The target is small ribosomal subunit protein bS6 from Spirochaetota.

Target sequence: MRTYEFVSIFNTKEDNYAVGLKAVKELLQKHGVEISSEEDMSDRQLAYPVKKEERGHYHLFVIKAAPESLVKIDEDLKLTPSVLKYLFVKQEK

Starting nanobody binder, numbered sequentially along the chain: QLQLVESGGGLVQAGGSMRLSCAASRNVENFWVGWHRQAPGKQRELVAKILLTAPRYADSVKGRFTISRDNTKNTVYLQMNSLKVEDTAVYYCAALDILTEEEYWGQGTQVTVSS

Structure prediction before any mutation:
Amino acid sequence: MRTYEFVSIFNTKEDNYAVGLKAVKELLQKHGVEISSEEDMSDRQLAYPVKKEERGHYHLFVIKAAPESLVKIDEDLKLTPSVLKYLFVKQEK
Amino acid sequence: QLQLVESGGGLVQAGGSMRLSCAASRNVENFWVGWHRQAPGKQRELVAKILLTAPRYADSVKGRFTISRDNTKNTVYLQMNSLKVEDTAVYYCAALDILTEEEYWGQGTQVTVSS
Repeated sequence: MRTYEFVSIFNTKEDNYAVGLKAVKELLQKHGVEISSEEDMSDRQLAYPVKKEERGHYHLFVIKAAPESLVKIDEDLKLTPSVLKYLFVKQEK
Repeated sequence: QLQLVESGGGLVQAGGSMRLSCAASRNVENFWVGWHRQAPGKQRELVAKILLTAPRYADSVKGRFTISRDNTKNTVYLQMNSLKVEDTAVYYCAALDILTEEEYWGQGTQVTVSS
């Protein structure tokens, strides 16, 4: 188990943040990931468009996960329509 | 292309304070931006970083160092208090673009803490 900082950026239109956040949390639970903390970082202007969107809703998780679980989570995130972009950064050292 | 320029390093006595600045050539609000350090003979290690309003600190500096930002100047600061001899290192500003996953590094600034 390792600690990761996991940033997710959601589509801001309609209810995509709420729907996307729920889907991401379900993906994390499905793969045995422990969420240590989370922070809603608000709707913000992107430095450049992502999937033709000029704004994104940022959400930061601190998670504990087995490194092999991240491979499967990455596959599932790529199929999650409300997620514009995401990044895992190993916390430390 | 992003350029990062550190300033504020130098010599300080143990127990003293120093503030480092990292000036970015453009807005880095959506980057993990922060500081790593490398002491002689040691591996480079994270000191502190910030994404938007979320700071993160290495355990060895918690309570002594504070990272902050001024987005109107594209600048990230590291306030270092209660400095110890083991804080002596070259301090590098580094930025990780969340959208491209590209990593950028400054040239480094020397911090020397004398006993």

All structures and binding outcomes here are computed predictions, not measurements.

## Mutant 1

Problem: What does p.Leu51Val, in CDR2 of the starting binder, do to binding?

Solution: It is expected to hurt greatly. Leu51 rests against target Val7 and Met41, whereas the mutant has no reliable predicted pose. Valine, shorter and branched at its beta carbon, probably fits this hydrophobic patch poorly. The starting design remains the best so far.

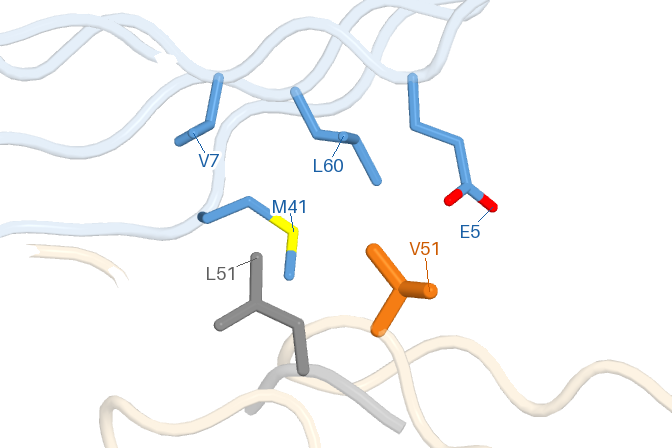
Binder p.Leu51Val is shown with the old side chain gray, the new one orange, and target Glu5, Val7, Met41 and Leu60 blue. Here and below, any dashes link polar atoms that lie close in one sampled model; the description keeps to bonds found in a majority of the models.

## Mutant 2

Problem: How do p.Lys49Asn and p.Ala54Leu in CDR2 fare with p.Ile98Lys in CDR3?

Solution: Together they are expected to hurt badly and are discarded. Originally, Lys49 forms a salt bridge with target Glu5, Ala54 grazes target Glu39, Met41 and Leu60, and Ile98 lies against target Leu87. The mutant cannot be placed confidently. Removing a charge pair and putting lysine on a nonpolar surface could both contribute.

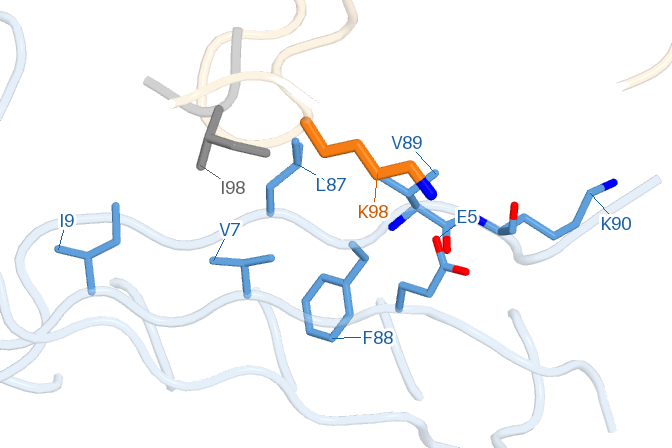
Binder p.Ile98Lys is overlaid on the earlier design's pose, with target Val7, Ile9 and Leu87.

## Mutant 3

Problem: What follows from p.Leu99Met in CDR3?

Solution: Methionine is expected to hurt, so leucine stays. Both contact target Tyr48 and Lys85 and make a backbone hydrogen bond to the latter, but methionine misses target Val50. Although some contacts appear elsewhere, binder Glu101 also loses its salt bridge to target Lys85. The flexible chain may seat the loop less well.

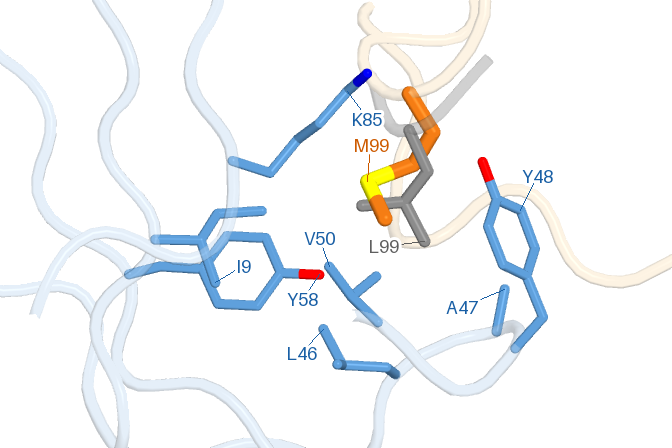
Binder p.Leu99Met appears with target Tyr48, Val50 and Lys85.

## Mutant 4

Problem: How does a polar replacement there, p.Leu99Asn, fare?

Solution: It is expected to hurt severely and is dropped. Leucine's packing against target Tyr48, Val50 and Lys85 gives way to an uncertain pose. Asparagine is similar in size, suggesting that this site needs hydrocarbon rather than an amide that is costly to bury.

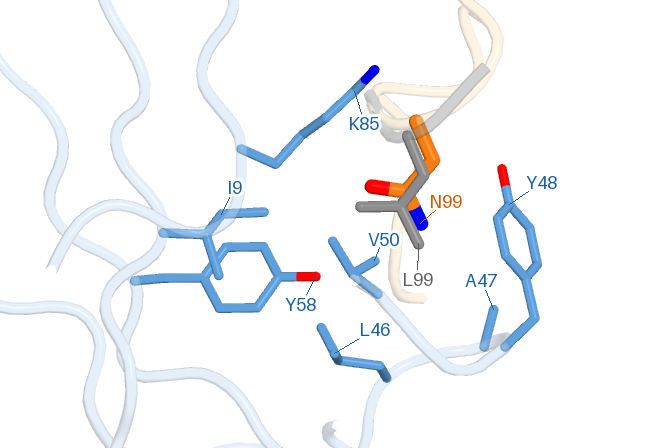
Binder p.Leu99Asn is drawn beside target Tyr48, Val50 and Lys85.

## Mutant 5

Problem: What happens with p.Leu52Trp and p.Ala54Ile in CDR2 plus p.Ile98Phe in CDR3?

Solution: The combination is expected to hurt greatly and is not kept. Beforehand, Leu52 meets target Met41, Arg44 and Tyr58, Ala54 skims the surface, and Ile98 meets target Leu87. Afterward, no dependable pose emerges. All three side chains grow, so crowding is plausible, but none can be singled out.

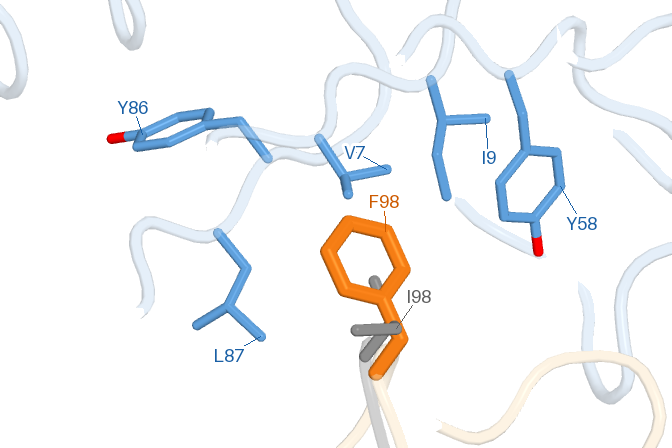
Binder p.Ile98Phe appears with target Val7, Ile9 and Leu87.

## Mutant 6

Problem: What is the effect of p.Glu29Ile and p.Asn30Asp in CDR1 with p.Ile98Val in CDR3?

Solution: Binding is expected to stay about the same, and the set is not adopted. Binder position 29 loses its salt bridge to target Arg44. Asn30 packs against target Tyr58 and hydrogen-bonds to the target's Gln45 backbone; Asp30 instead hydrogen-bonds to target Tyr58 and the Ala47 backbone. Val98 keeps target Leu87 and adds Val7. Gains and losses may cancel.

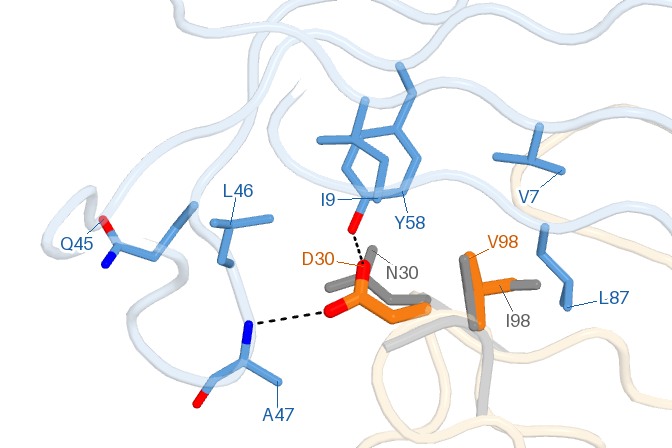
Binder p.Asn30Asp and p.Ile98Val are shown with target Val7, Gln45, Ala47, Tyr58 and Leu87.

## Mutant 7

Problem: What does p.Asp97Glu in CDR3 do?

Solution: The longer acid is expected to hurt, so aspartate stays. Asp97 only brushes target Tyr48, and Glu97 only brushes target Ala47 and Tyr48. These contacts do not explain the result.

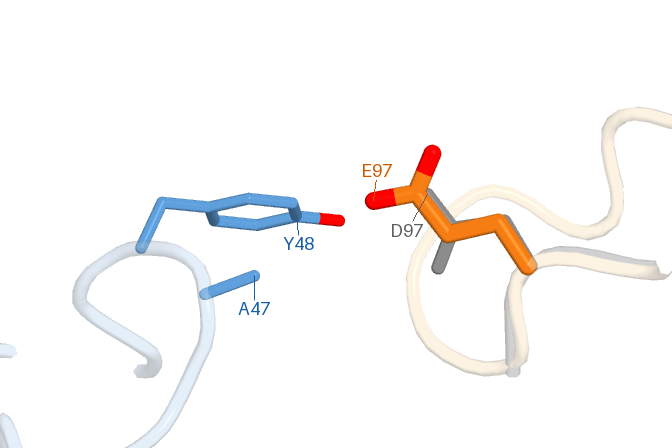
Binder p.Asp97Glu is drawn near target Ala47 and Tyr48.

## Mutant 8

Problem: How does p.Ala54Leu in CDR2 fare alone?

Solution: It is expected to hurt, and alanine is retained. Leucine presses against target Glu39, Met41 and Leu60, which alanine scarcely reaches. However, binder Trp32 trades target Glu5 and Leu60 for Val7, and binder Ile98 leaves target Leu87. The added bulk may shift other parts of the interface.

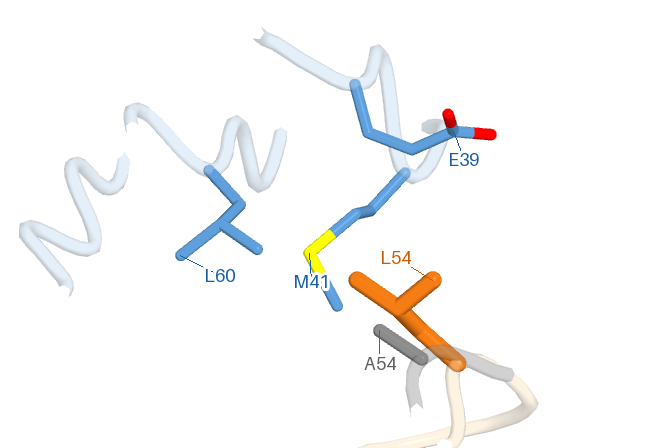
Binder p.Ala54Leu appears with target Glu39, Met41 and Leu60.

## Mutant 9

Problem: What does p.Lys49Asn in CDR2 do by itself?

Solution: This replacement is expected to hurt and is set aside. The salt bridge with target Glu5 becomes a hydrogen bond from a neutral amide. New contacts from binder Trp32 and Arg56 do not compensate, suggesting that the positive charge matters.

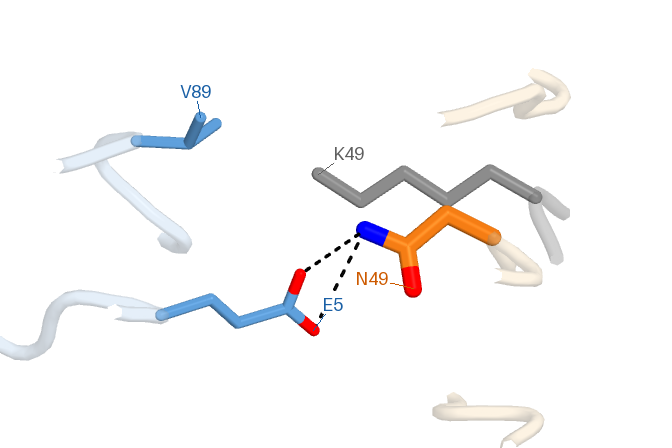
Binder p.Lys49Asn is shown beside target Glu5 and Val89.

## Mutant 10

Problem: What comes of swapping isomers with p.Leu51Ile in CDR2?

Solution: Isoleucine is expected to hurt, so leucine remains. Packing moves from target Val7 and Met41 to Glu5 and Leu60, while binder Trp32 exchanges target Leu60 for Val7 and Val89. As with valine, branching close to the backbone seems ill suited here.

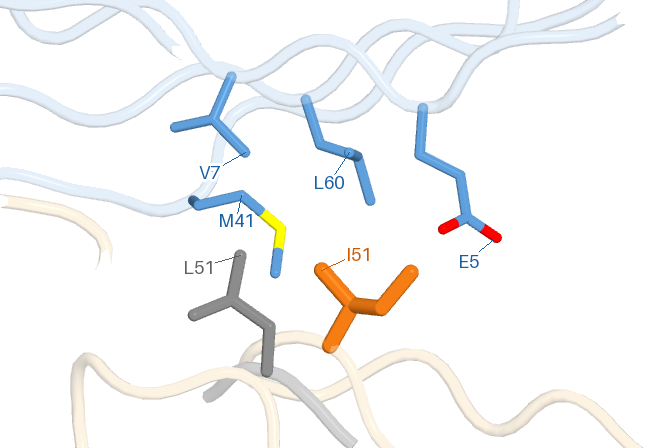
Binder p.Leu51Ile appears among target Glu5, Val7, Met41 and Leu60.

## Mutant 11

Problem: How does p.Trp32Leu in CDR1 affect binding?

Solution: It is expected to hurt and is not carried forward. Tryptophan covers target Glu5 and Leu60, whereas leucine meets only target Val89. A broad aromatic ring probably spans these strands better.

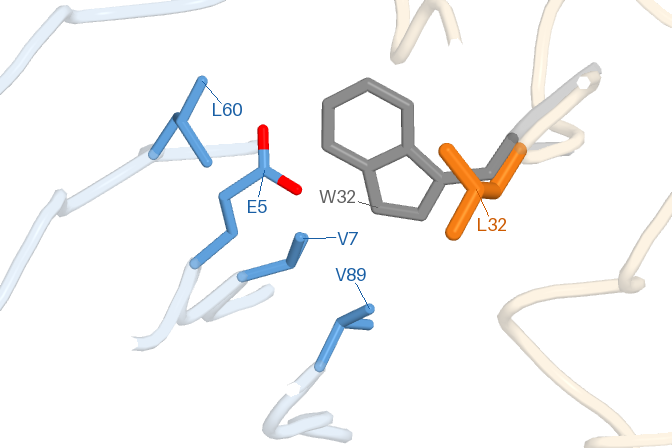
Binder p.Trp32Leu is drawn with target Glu5, Val7, Leu60 and Val89.

## Mutant 12

Problem: What comes of swapping isomers with p.Leu99Ile in CDR3?

Solution: The swap is expected to help, giving a new best design so far. Isoleucine keeps the packing against target Tyr48 and Val50 and the backbone hydrogen bond to target Lys85, though it stops packing against that lysine. No added contact explains the gain; beta branching may steady the backbone for hydrogen bonding.

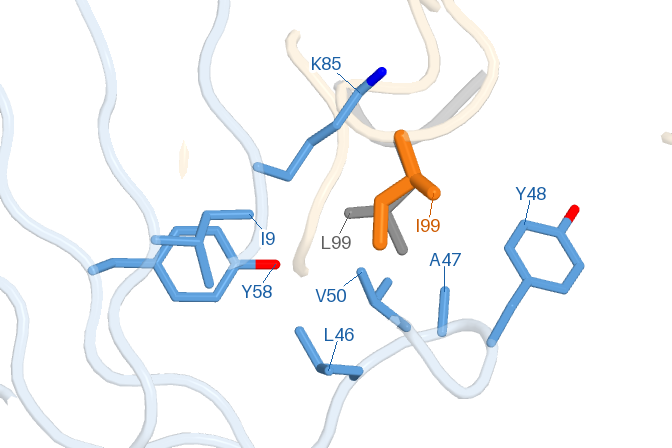
Binder p.Leu99Ile appears with target Tyr48, Val50 and Lys85.

## Mutant 13

Problem: With binder Ile99 in place, what does p.Leu51Phe in CDR2 do?

Solution: It is expected to make little difference, so leucine stays. In this design Leu51 packs only against target Val7, while phenylalanine also reaches target Met41 and Tyr58. Binder Asn30 gains a hydrogen bond to that tyrosine. The ring apparently fits, but extra contacts need not improve predicted binding.

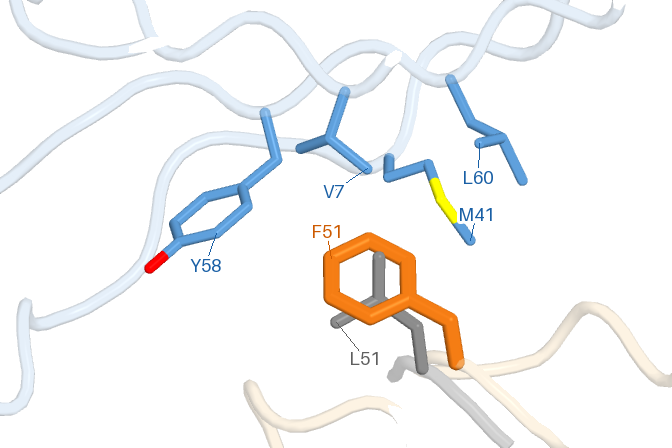
Binder p.Leu51Phe is shown with target Val7, Met41 and Tyr58.

## Mutant 14

Problem: What follows from p.Asn30Ser in CDR1?

Solution: Serine is expected to help and joins Ile99 in the best design so far. In the preceding design, Asn30 only grazes target Ala47 and Tyr58; Ser30 settles against that tyrosine. Its smaller size may allow a closer approach.

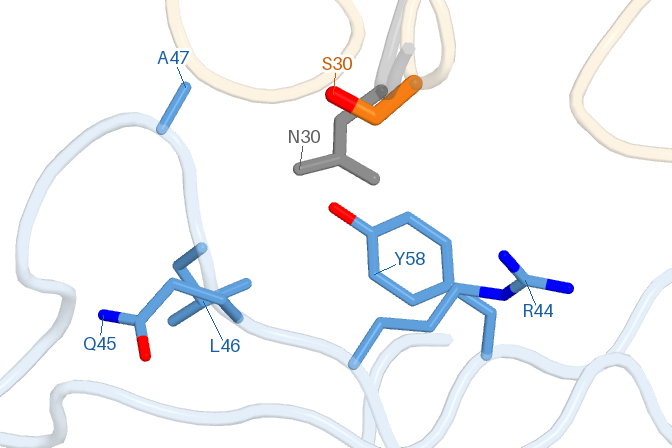
Binder p.Asn30Ser is drawn near target Ala47 and Tyr58.

## Mutant 15

Problem: How do p.Trp32Tyr and p.Val33Ile in CDR1 fare with p.Thr100Arg in CDR3?

Solution: Together they are expected to help, and all three are carried forward. Tyr32 still lies against target Glu5, adds a hydrogen bond to it, and trades target Leu60 for Val7. Binder position 33 has no stable target contact either way, and Arg100 rests on target Tyr48 as threonine did.

Elsewhere, binder Arg56 gains contacts with target Gln91 and the Glu92 backbone. Binder framework His36 gains a hydrogen bond to target Glu92, while binder Leu46 loses one. Tyrosine's hydroxyl plausibly suits its acidic neighbour, but no single replacement can take the credit.

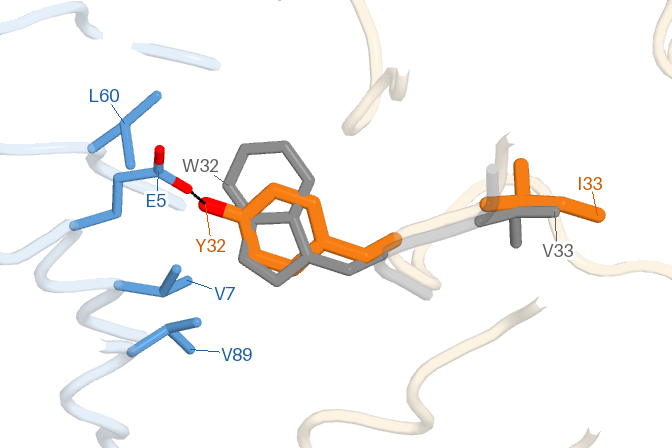
Binder p.Trp32Tyr and p.Val33Ile appear with target Glu5, Val7 and Leu60.

## Mutant 16

Problem: What does p.Leu52Thr in CDR2 do to this design?

Solution: It is expected to hurt greatly, so leucine is kept. Threonine retains target Met41 and Arg44 but no longer reaches target Tyr58. Leucine's longer, nonpolar side chain is probably needed to bridge this patch.

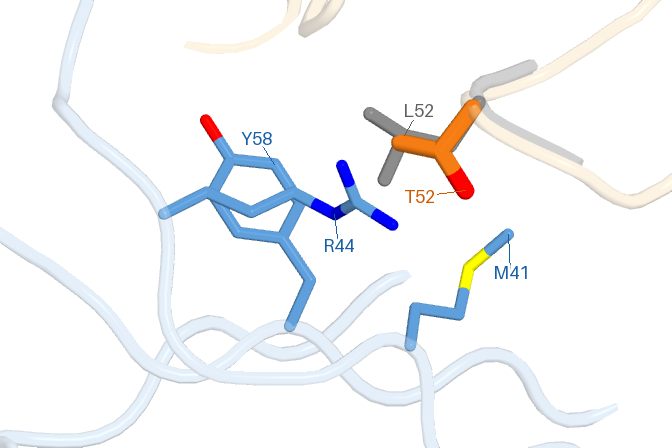
Binder p.Leu52Thr is shown beside target Met41, Arg44 and Tyr58.

## Mutant 17

Problem: What happens when p.Ile99Leu restores the original CDR3 residue?

Solution: The reversal is expected to hurt, and isoleucine stays. Leucine preserves the packing against target Leu46, Tyr48 and Val50 and the backbone bond to Lys85, even adding packing against that lysine. Yet binder Arg26 and Asp97 stop packing against target Tyr48, and binder Ser30 leaves target Tyr58. Isoleucine may therefore act by positioning the surrounding loops.

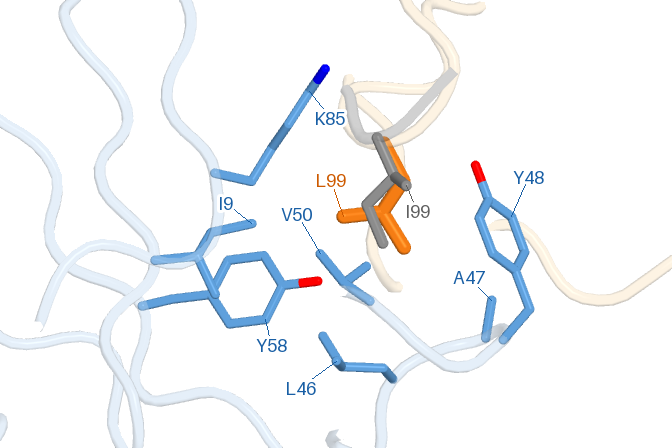
Binder p.Ile99Leu appears with target Leu46, Tyr48, Val50 and Lys85.

## Mutant 18

Problem: What results from p.Arg26Lys in CDR1, p.Arg56Tyr in CDR2 and p.Ile99Met in CDR3?

Solution: The set is expected to hurt severely and is discarded. Lys26 loses arginine's hydrogen bond and packing with target Tyr48. Tyr56 contacts target Gln91 and Glu92 but forfeits the salt bridge to target Glu5. Met99 packs against and backbone-bonds to target Tyr48 and Lys85, but gives up target Leu46 and Val50. Binder His36 and Asp97 also lose contacts. The cost may be shared among the replacements.

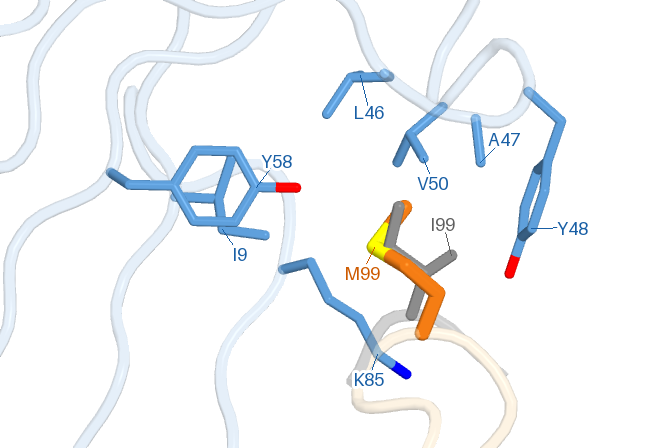
Binder p.Ile99Met is drawn with target Leu46, Tyr48, Val50 and Lys85.

## What the predictions favor

The best design overall is mutant 15, predicted to bind far better than the start. It carries p.Asn30Ser, p.Trp32Tyr, p.Val33Ile, p.Leu99Ile and p.Thr100Arg.

Final sequence: QLQLVESGGGLVQAGGSMRLSCAASRNVESFYIGWHRQAPGKQRELVAKILLTAPRYADSVKGRFTISRDNTKNTVYLQMNSLKVEDTAVYYCAALDIIREEEYWGQGTQVTVSS

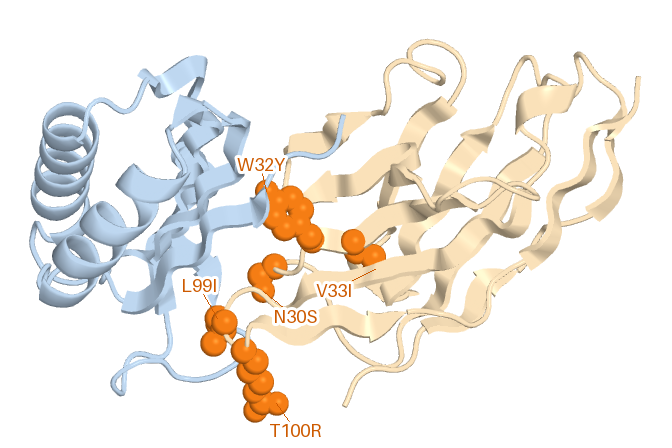
The final complex shows the target in pale blue and the binder in pale orange, with side chains that differ from the start as orange spheres.

The predictions favor closely fitted hydrophobic side chains on the target's strands and adjoining loop. Binder Leu51 covers target Val7 and Met41, with phenylalanine tolerated, and binder Leu52 spans target Met41, Arg44 and Tyr58. Binder Ile98 meets target Val7 and Leu87, while binder Ile99 sits against target Leu46, Tyr48 and Val50 with a backbone bond to Lys85.

Around this core, they favor a positive charge at binder position 49 and an aromatic ring at 32, both facing target Glu5, and a small serine at 30 beside target Tyr58. The favored design also pairs binder Arg56, Glu29 and Glu101 with target Glu5, Arg44 and Lys85, respectively, and surrounds target Tyr48 with binder Arg26, Asp97 and Arg100.

In the binder, the predictions argue against leucine at 32 or 54, asparagine at 49, beta branching at 51, threonine at 52, glutamate at 97, and methionine or especially asparagine at 99. Shape appears to matter as much as hydrophobicity: leucine is preferred over isoleucine at 51, and the reverse holds at 99.